# Designing a minibinder against archaeal ribosomal protein uL30

The surface that the binder covered on uL30, an archaeal protein of the large ribosomal subunit, was a stretch of helices bordered by loops. It combined nonpolar side chains with several arginines and lysines. The binder was a 65-residue minibinder that presented two helices and their connecting loop to this surface. All structures and binding effects described here were computed, and none of the designs was made or tested in a laboratory.

Target sequence: MNQNQTIEGATRPKLFLAVRIRGTVGDNPRMELALKSLGMESKFNARLVPGNPDMLGMLRKAKDQVTWGELEPETLEMILSKRAEKSGPGPHRLDEEFARLHFKIQDLGDLAKQIIGGEVDLQRLWRAGVKSTIRLHPPKGGFKKSTKRPYNSSGELGYRGREINRLAKRMI

Starting binder sequence: SEAERLDKEIREIKFFLRFARSDLREARRAGANGGGVSPAQIRLIENFIRMLERELAEFRRRRAQ

Folding the sequences together gives this model.
Amino acid sequence: MNQNQTIEGATRPKLFLAVRIRGTVGDNPRMELALKSLGMESKFNARLVPGNPDMLGMLRKAKDQVTWGELEPETLEMILSKRAEKSGPGPHRLDEEFARLHFKIQDLGDLAKQIIGGEVDLQRLWRAGVKSTIRLHPPKGGFKKSTKRPYNSSGELGYRGREINRLAKRMI
Amino acid sequence: SEAERLDKEIREIKFFLRFARSDLREARRAGANGGGVSPAQIRLIENFIRMLERELAEFRRRRAQ
């Protein structure tokens, strides 16, 4: 599958997954509130992020707490089915009925493809009741490198490109 | 210099304000009619904006001195 697919007929940016991998840090209350505003109040909270300049700029400012990269449809399907939560009473997990009811889409795999492809934007997902905060499990096997250094400097922080998908699969 | 430090802080706070105000609009739309963004989350963004506005005013006062 082409990982850098351009959405034909639309000028949508790529979809990113951002994952908070460091907890409360130092005397930086501005950044803590920014992360809370993005729905990443706690370690291992994650957020679907559109790749527009402002959002990517915010992620770069959060590089000492967050890792991120371009999300693939298979990974998004796993997130939607196993980690995403609905607001309100009742069952929290998304299922095929949710996809059919809110989007007239057969299953979560097709929903994931349409979110990546831009046919379903993030606003529609959230308006349907899906929480913007995704609570992930700590990675199986732990982190391979330091959570206090950048990914490109023998660490885990910051932009990691499509390697975000490998990390995310260990946190589902 | 102190002036350069203050100018850098002012630019950073302005970036956070632009982002937070846009985020608030998005959150209000997403939370309408029981959507996935809670009233508590919306209040959190509003509080963040108020904090940023106070910080900006303080840094501008110091810069003007």

In the starting model, the binder's first helix lay across target residues M31, A34, L38, M55 and M58, and its second helix ran along target L33, K36 and S37. Both helices met target R30, while the binder's loop reached target S87 and W126. Each mutant was made from the best design so far and compared with it.

Mutant 1. Two replacements were made together in the binder's second helix, L44->I and F48->Y. L44 had rested against target K36 and S37, and F48 against target R30, L33 and A34. Predicted affinity decreased sharply, and neither replacement was kept. I44 touched the same residues as the leucine, while Y48 stayed on L33 and A34 and formed a hydrogen bond to the R30 backbone. Isoleucine branches close to the backbone and tyrosine adds a polar hydroxyl, so either might have disturbed a close fit, but their effects could not be separated.

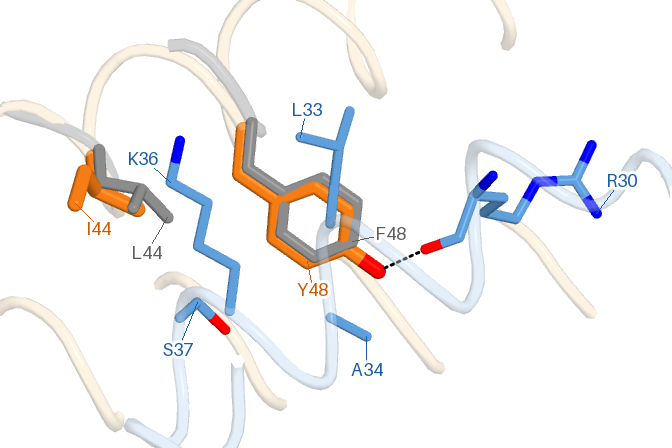
Binder replacements L44->I and F48->Y beside target R30, L33, A34, K36 and S37, with old side chains in gray, new ones in orange and target residues in blue. The close-ups each come from a single predicted structure, whose polar contacts are dashed; the discussion ignores those that don't recur across predictions.

Mutant 2. The replacement F48->W enlarged the binder ring that lay on target R30, L33 and A34. It was predicted to be probably deleterious and was set aside. The tryptophan kept L33 and A34 and reached target S37 and M58, but it left R30, as did binder M51. The larger ring may have shifted the helix, gaining new neighbors at the expense of the fit around R30.

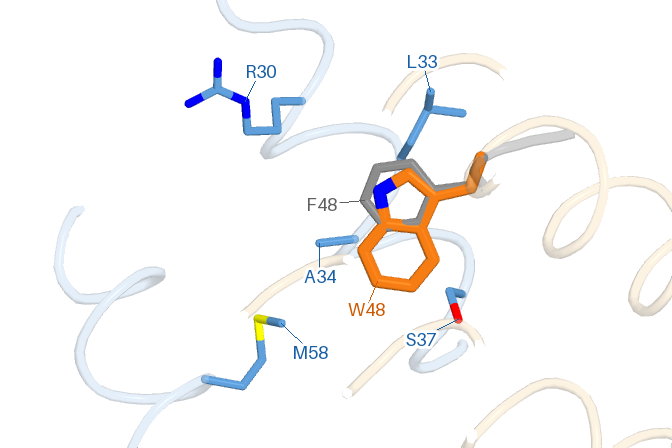
Binder F48->W with target R30, L33, A34, S37 and M58.

Mutant 3. F16->L and A30->G each shortened a side chain in the binder's first helix. F16 had sat among target R30, M31, A34, M58 and K61, and binder A30 had touched target W126. Predicted affinity was far lower, so the pair was discarded. The mutant could not be placed reliably on the target. Leucine may have underfilled the site of the phenyl ring, and glycine may have loosened the helix, but neither was tested alone.

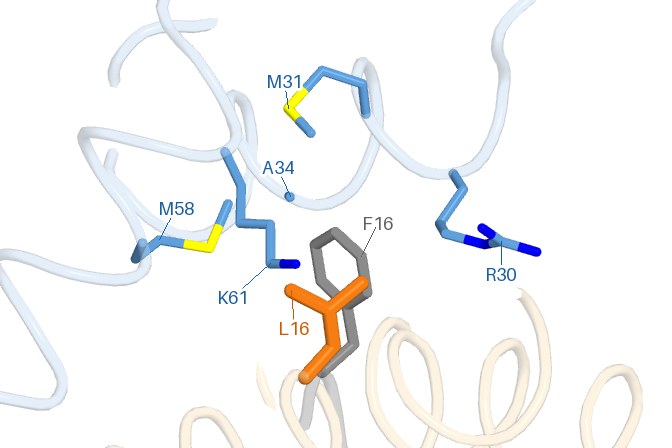
Binder F16->L with target R30, M31, A34, M58 and K61.

Mutant 4. This mutant combined F19->L in the binder's first helix with G35->T in its loop. F19 had covered target L38, M55 and M58, and the G35 backbone had made a hydrogen bond to target S87. The combination was predicted to be strongly deleterious and was dropped. Its position on the target was uncertain. A smaller side chain could have left the nonpolar patch poorly covered, or a branched threonine could have restricted the loop.

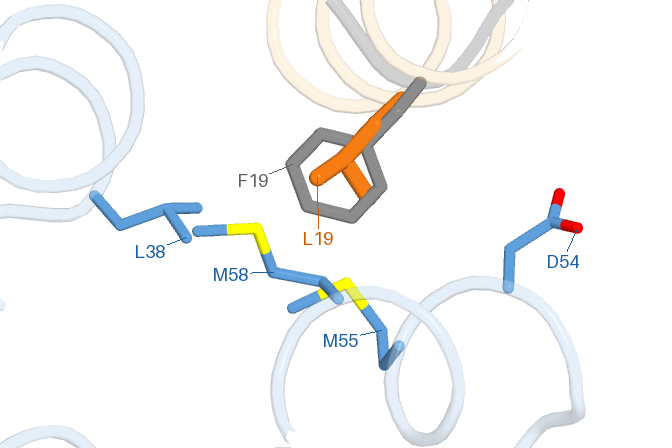
Binder F19->L with target L38, D54, M55 and M58.

Mutant 5. E26->G removed a side chain from the binder's first helix, at a position whose backbone was hydrogen bonded to target Q123. Predicted affinity increased, and this became the best design so far. G26 made the same backbone bond, so the contacts did not explain the gain. Glycine usually destabilizes helices, which makes this result a poor basis for a general rule.

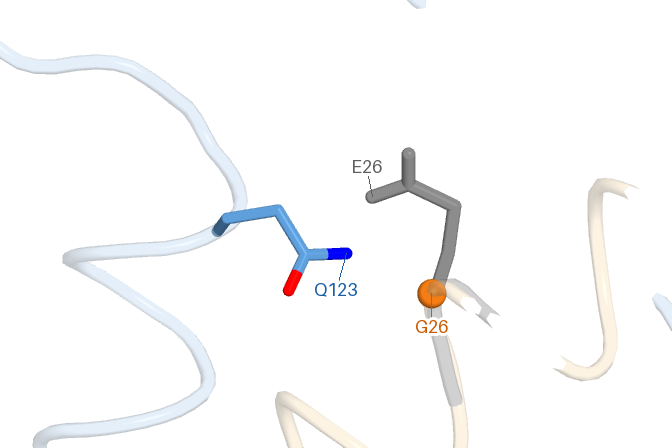
Binder E26->G with target Q123.

Mutant 6. Binder R29, in the first helix, lay close to the like charge of target R127, and R29->M made it uncharged. The replacement was predicted to be neutral and was not adopted. M29 made a backbone hydrogen bond to R127. Any repulsion between the arginines had apparently cost little, perhaps because water screened them.

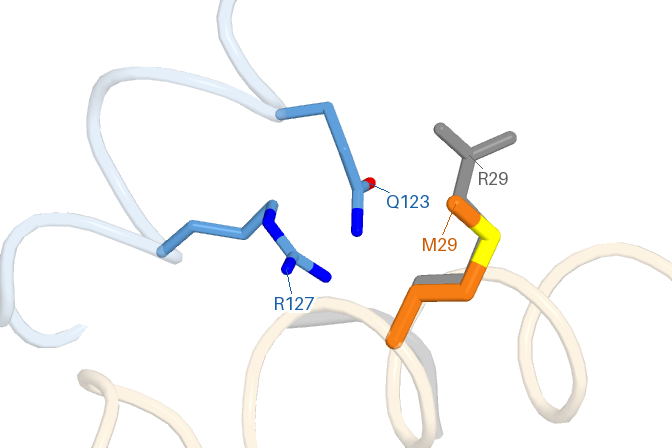
Binder R29->M with target Q123 and R127.

Mutant 7. G34->Y put a large ring into the binder's loop, where the glycine had only grazed target S87. Predicted affinity was about the same, and the glycine stayed. Y34 formed a hydrogen bond to S87 through its backbone. The position seemed to have room for a side chain but little for it to grip.

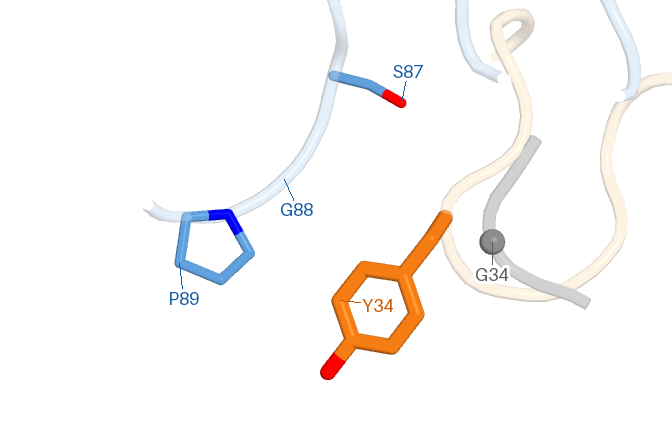
Binder G34->Y with target S87, G88 and P89.

Mutant 8. Q41->R changed a residue near the start of the binder's second helix that had been hydrogen bonded to the backbone of target K36 and S37. Predicted affinity was higher, and R41 joined G26 in the best design so far. The arginine lay along target S37 and G39 and formed hydrogen bonds to S132 and T133 in a target loop. Its long reach and branched, hydrogen-donating tip probably outweighed the cost of approaching the positive charge of target R47.

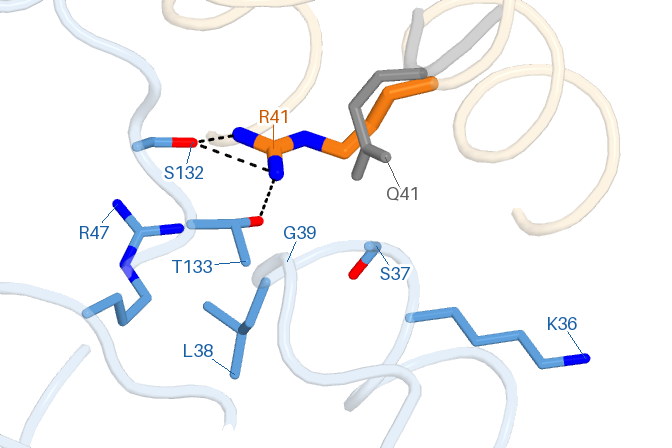
Binder Q41->R with target K36, S37, L38, G39, R47, S132 and T133.

Mutant 9. L44->R placed an arginine about one turn further along the same binder helix, where leucine had leaned on target K36 and S37. A large decrease in predicted affinity followed, and the leucine was retained. The binder settled in a different pose, with R44 against target K144. A likely reason was that the original site suited a nonpolar group against the lysine's hydrocarbon stem, and could not accommodate another positive charge.

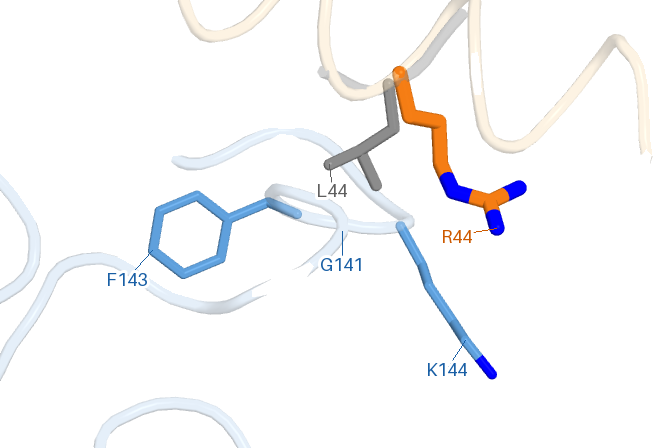
Binder L44->R with target G141, F143 and K144, the old binder laid onto the new pose.

Mutant 10. V37->A trimmed a binder loop residue that had made only glancing contact with target S132. Predicted affinity fell steeply, and the mutant was not carried forward. A37 had no consistent partner on the target, and a backbone hydrogen bond that binder G34 had by then formed with target S87 disappeared. The valine may have supported the loop's shape, which would explain a large effect from a residue so marginal to the interface.

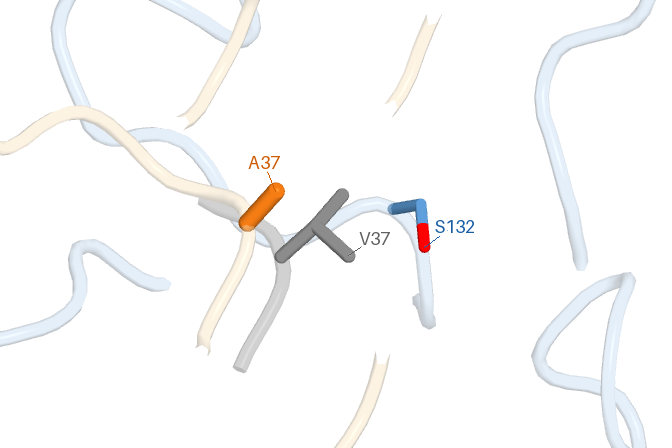
Binder V37->A with target S132.

Mutant 11. G36->A added a methyl group in the binder's loop, where the glycine had shared a backbone-to-backbone hydrogen bond with target W126. It was predicted to be highly deleterious, and the glycine was kept. A36 touched target G129, but the W126 bond was gone. Binder G34 and G35 also lost their bonds to target S87, and binder I45 left target S37. The loop probably depended on a close approach or a backbone conformation that glycine allows and alanine does not.

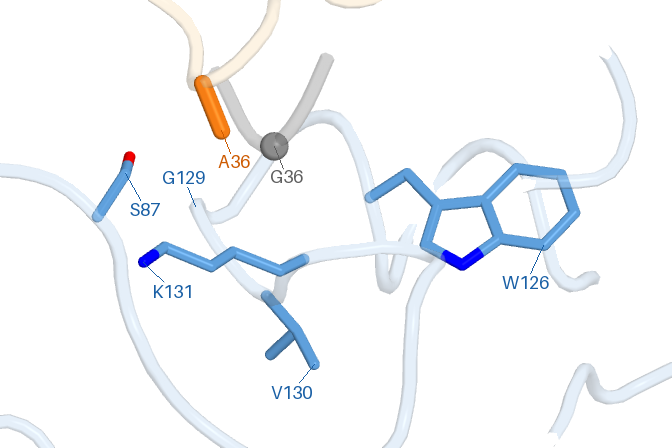
Binder G36->A with target S87, W126, G129, V130 and K131.

Mutant 12. Binder F15, in the first helix, had lain over target G57, M58 and K61 before the replacement F15->L. Predicted affinity was much lower, and the replacement was rejected. L15 no longer reached M58, while binder F16 lost target A34 and binder F48 moved from target R30 toward S37. A new salt bridge between binder D23 and target R47 did not compensate. A glycine leaves a flat spot on a helix, and the phenyl ring probably covered this one in a way that seated the neighboring rings too.

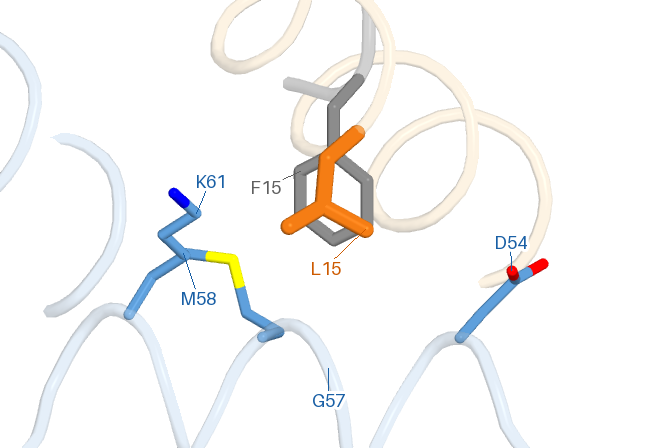
Binder F15->L with target D54, G57, M58 and K61.

Mutant 13. R41->K preserved the charge of the binder residue that lay along target S37 and G39 and bonded to target S132 and T133. Predicted affinity decreased, so the arginine remained. K41 touched S37 and bonded to its backbone but missed S132 and T133. Binder D23 gained a hydrogen bond to S37, whereas binder I45 lost that residue and binder G34 lost target S87. Arginine's advantage thus seemed to come from its reach and hydrogen bonding rather than from charge alone.

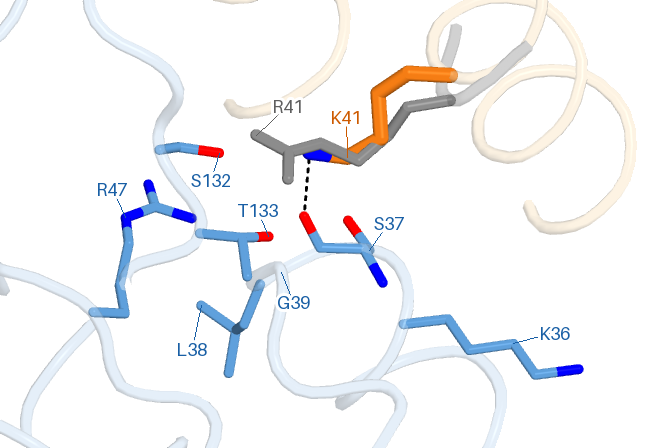
Binder R41->K with target K36, S37, L38, G39, R47, S132 and T133.

Mutant 14. L52->R changed a leucine in the binder's second helix that had pressed against target R30. The replacement was predicted to be severely deleterious and was abandoned. No dependable binding arrangement emerged. The new arginine would probably have repelled R30, while also removing a nonpolar surface from beside its stem.

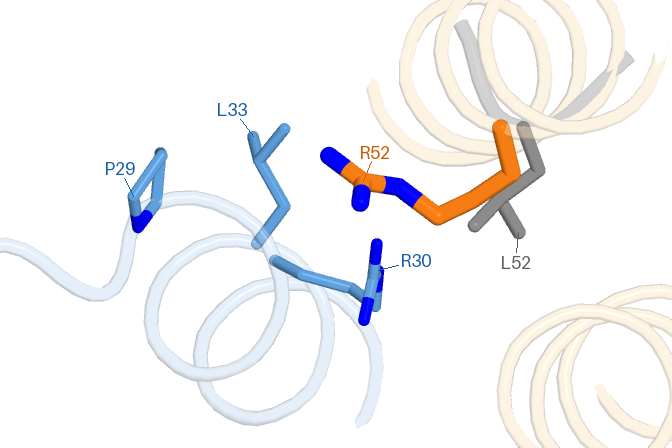
Binder L52->R with target P29, R30 and L33, the mutant laid onto the earlier design's pose.

Mutant 15. R29->E reversed the binder's charge next to target R127. Predicted affinity was essentially unchanged, and R29 stayed. The glutamate merely brushed target Q123 and R127 and formed no salt bridge. Positive, uncharged and negative side chains had now performed alike here, suggesting that this charge mattered little.

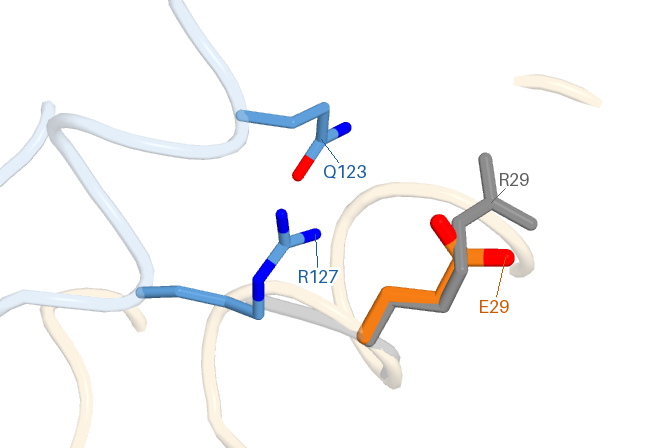
Binder R29->E with target Q123 and R127.

Mutant 16. D23->L in the binder's first helix was paired with E55->Q in its second. D23 had scarcely touched target S37, and E55 had formed a salt bridge with target R30. The pair was predicted to be beneficial, and both entered the best design so far. L23 nestled against target S37 and L38, and Q55 held R30 through a hydrogen bond. Binder F19 gained contact with target A34, while binder M51 lost R30. Extending the nonpolar contact over L38 was a plausible source of the gain, although neither replacement was examined separately.

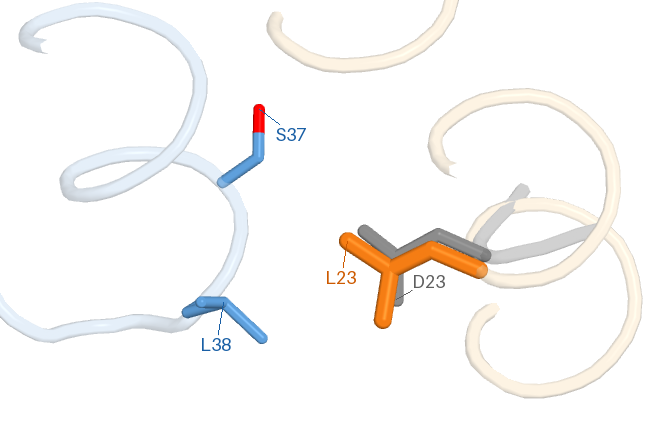
Binder D23->L with target S37 and L38.

Mutant 17. A30->V enlarged the residue in the binder's first helix that touched target W126. The predicted effect was neutral, and the alanine was left in place. V30 contacted both W126 and target R127. The extra contact may have been offset by valine's weaker preference for helices.

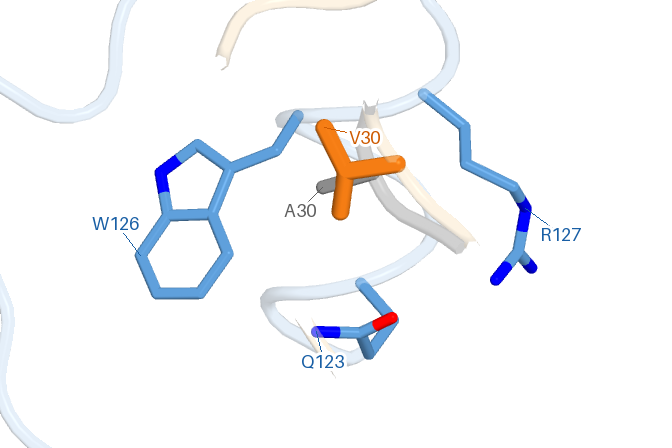
Binder A30->V with target Q123, W126 and R127.

Mutant 18. G34->H changed the binder loop residue whose backbone was now hydrogen bonded to target S87. Predicted affinity hardly moved, and the replacement was not taken up. H34 preserved the backbone bond. As with tyrosine, the interaction appeared largely indifferent to the side chain.

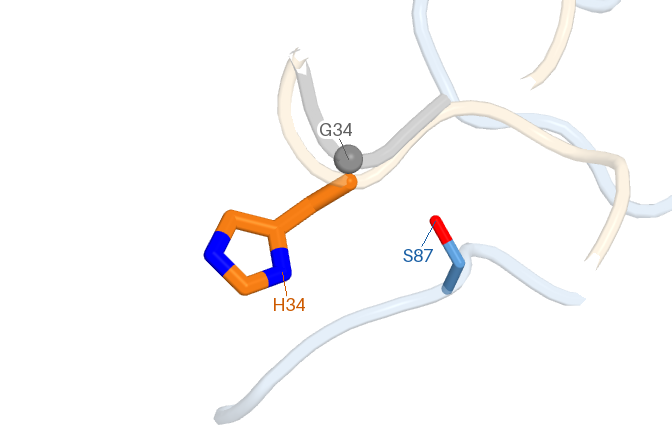
Binder G34->H with target S87.

The best design overall was mutant 16, which carried D23->L, E26->G, Q41->R and E55->Q. Its predicted affinity was far higher than that of the starting design, and its interface was modelled with confidence.

Final binder sequence: SEAERLDKEIREIKFFLRFARSLLRGARRAGANGGGVSPARIRLIENFIRMLERQLAEFRRRRAQ

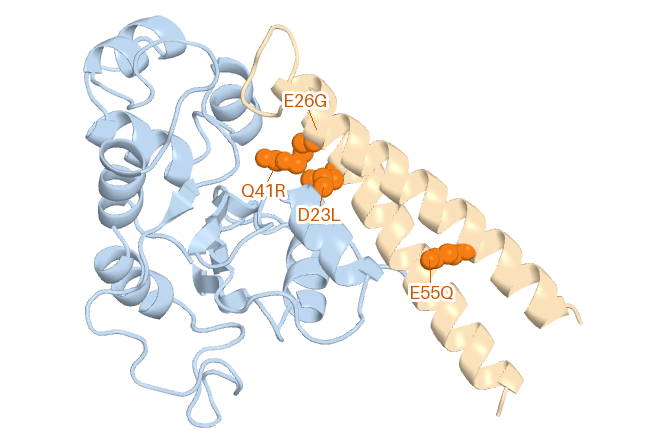
The whole final complex, with the target in pale blue, the binder in pale orange and side chains that differ from the start as orange spheres.

The predictions favored a binder that covered the target's nonpolar helical surface, from L33, A34 and L38 to M55 and M58, with phenylalanines at binder positions 15, 16, 19 and 48. The evidence was clearest for F15. Phenylalanine was probably preferable to tryptophan at 48, while F16 and F19 were replaced only alongside other changes. Leucines suited binder positions 44 and 52, where arginines facing target K36 and R30 should be avoided. Binder L23 extended the nonpolar cover, although it was favored only as a pair with Q55.

Around that core, the favored design met target R30 with binder E9, E12 and Q55, and target D54 with binder R18. Arginine at binder position 41, which reached target S132 and T133, was preferred to glutamine or lysine, and glycine was preferred to glutamate at 26 for unclear reasons. In the binder's loop, the predictions favored keeping G36 and V37, where even alanine was costly, and preserving the backbone bonds to target S87 and W126. Binder positions 29, 30 and 34 tolerated the single replacements tried but offered no predicted gain.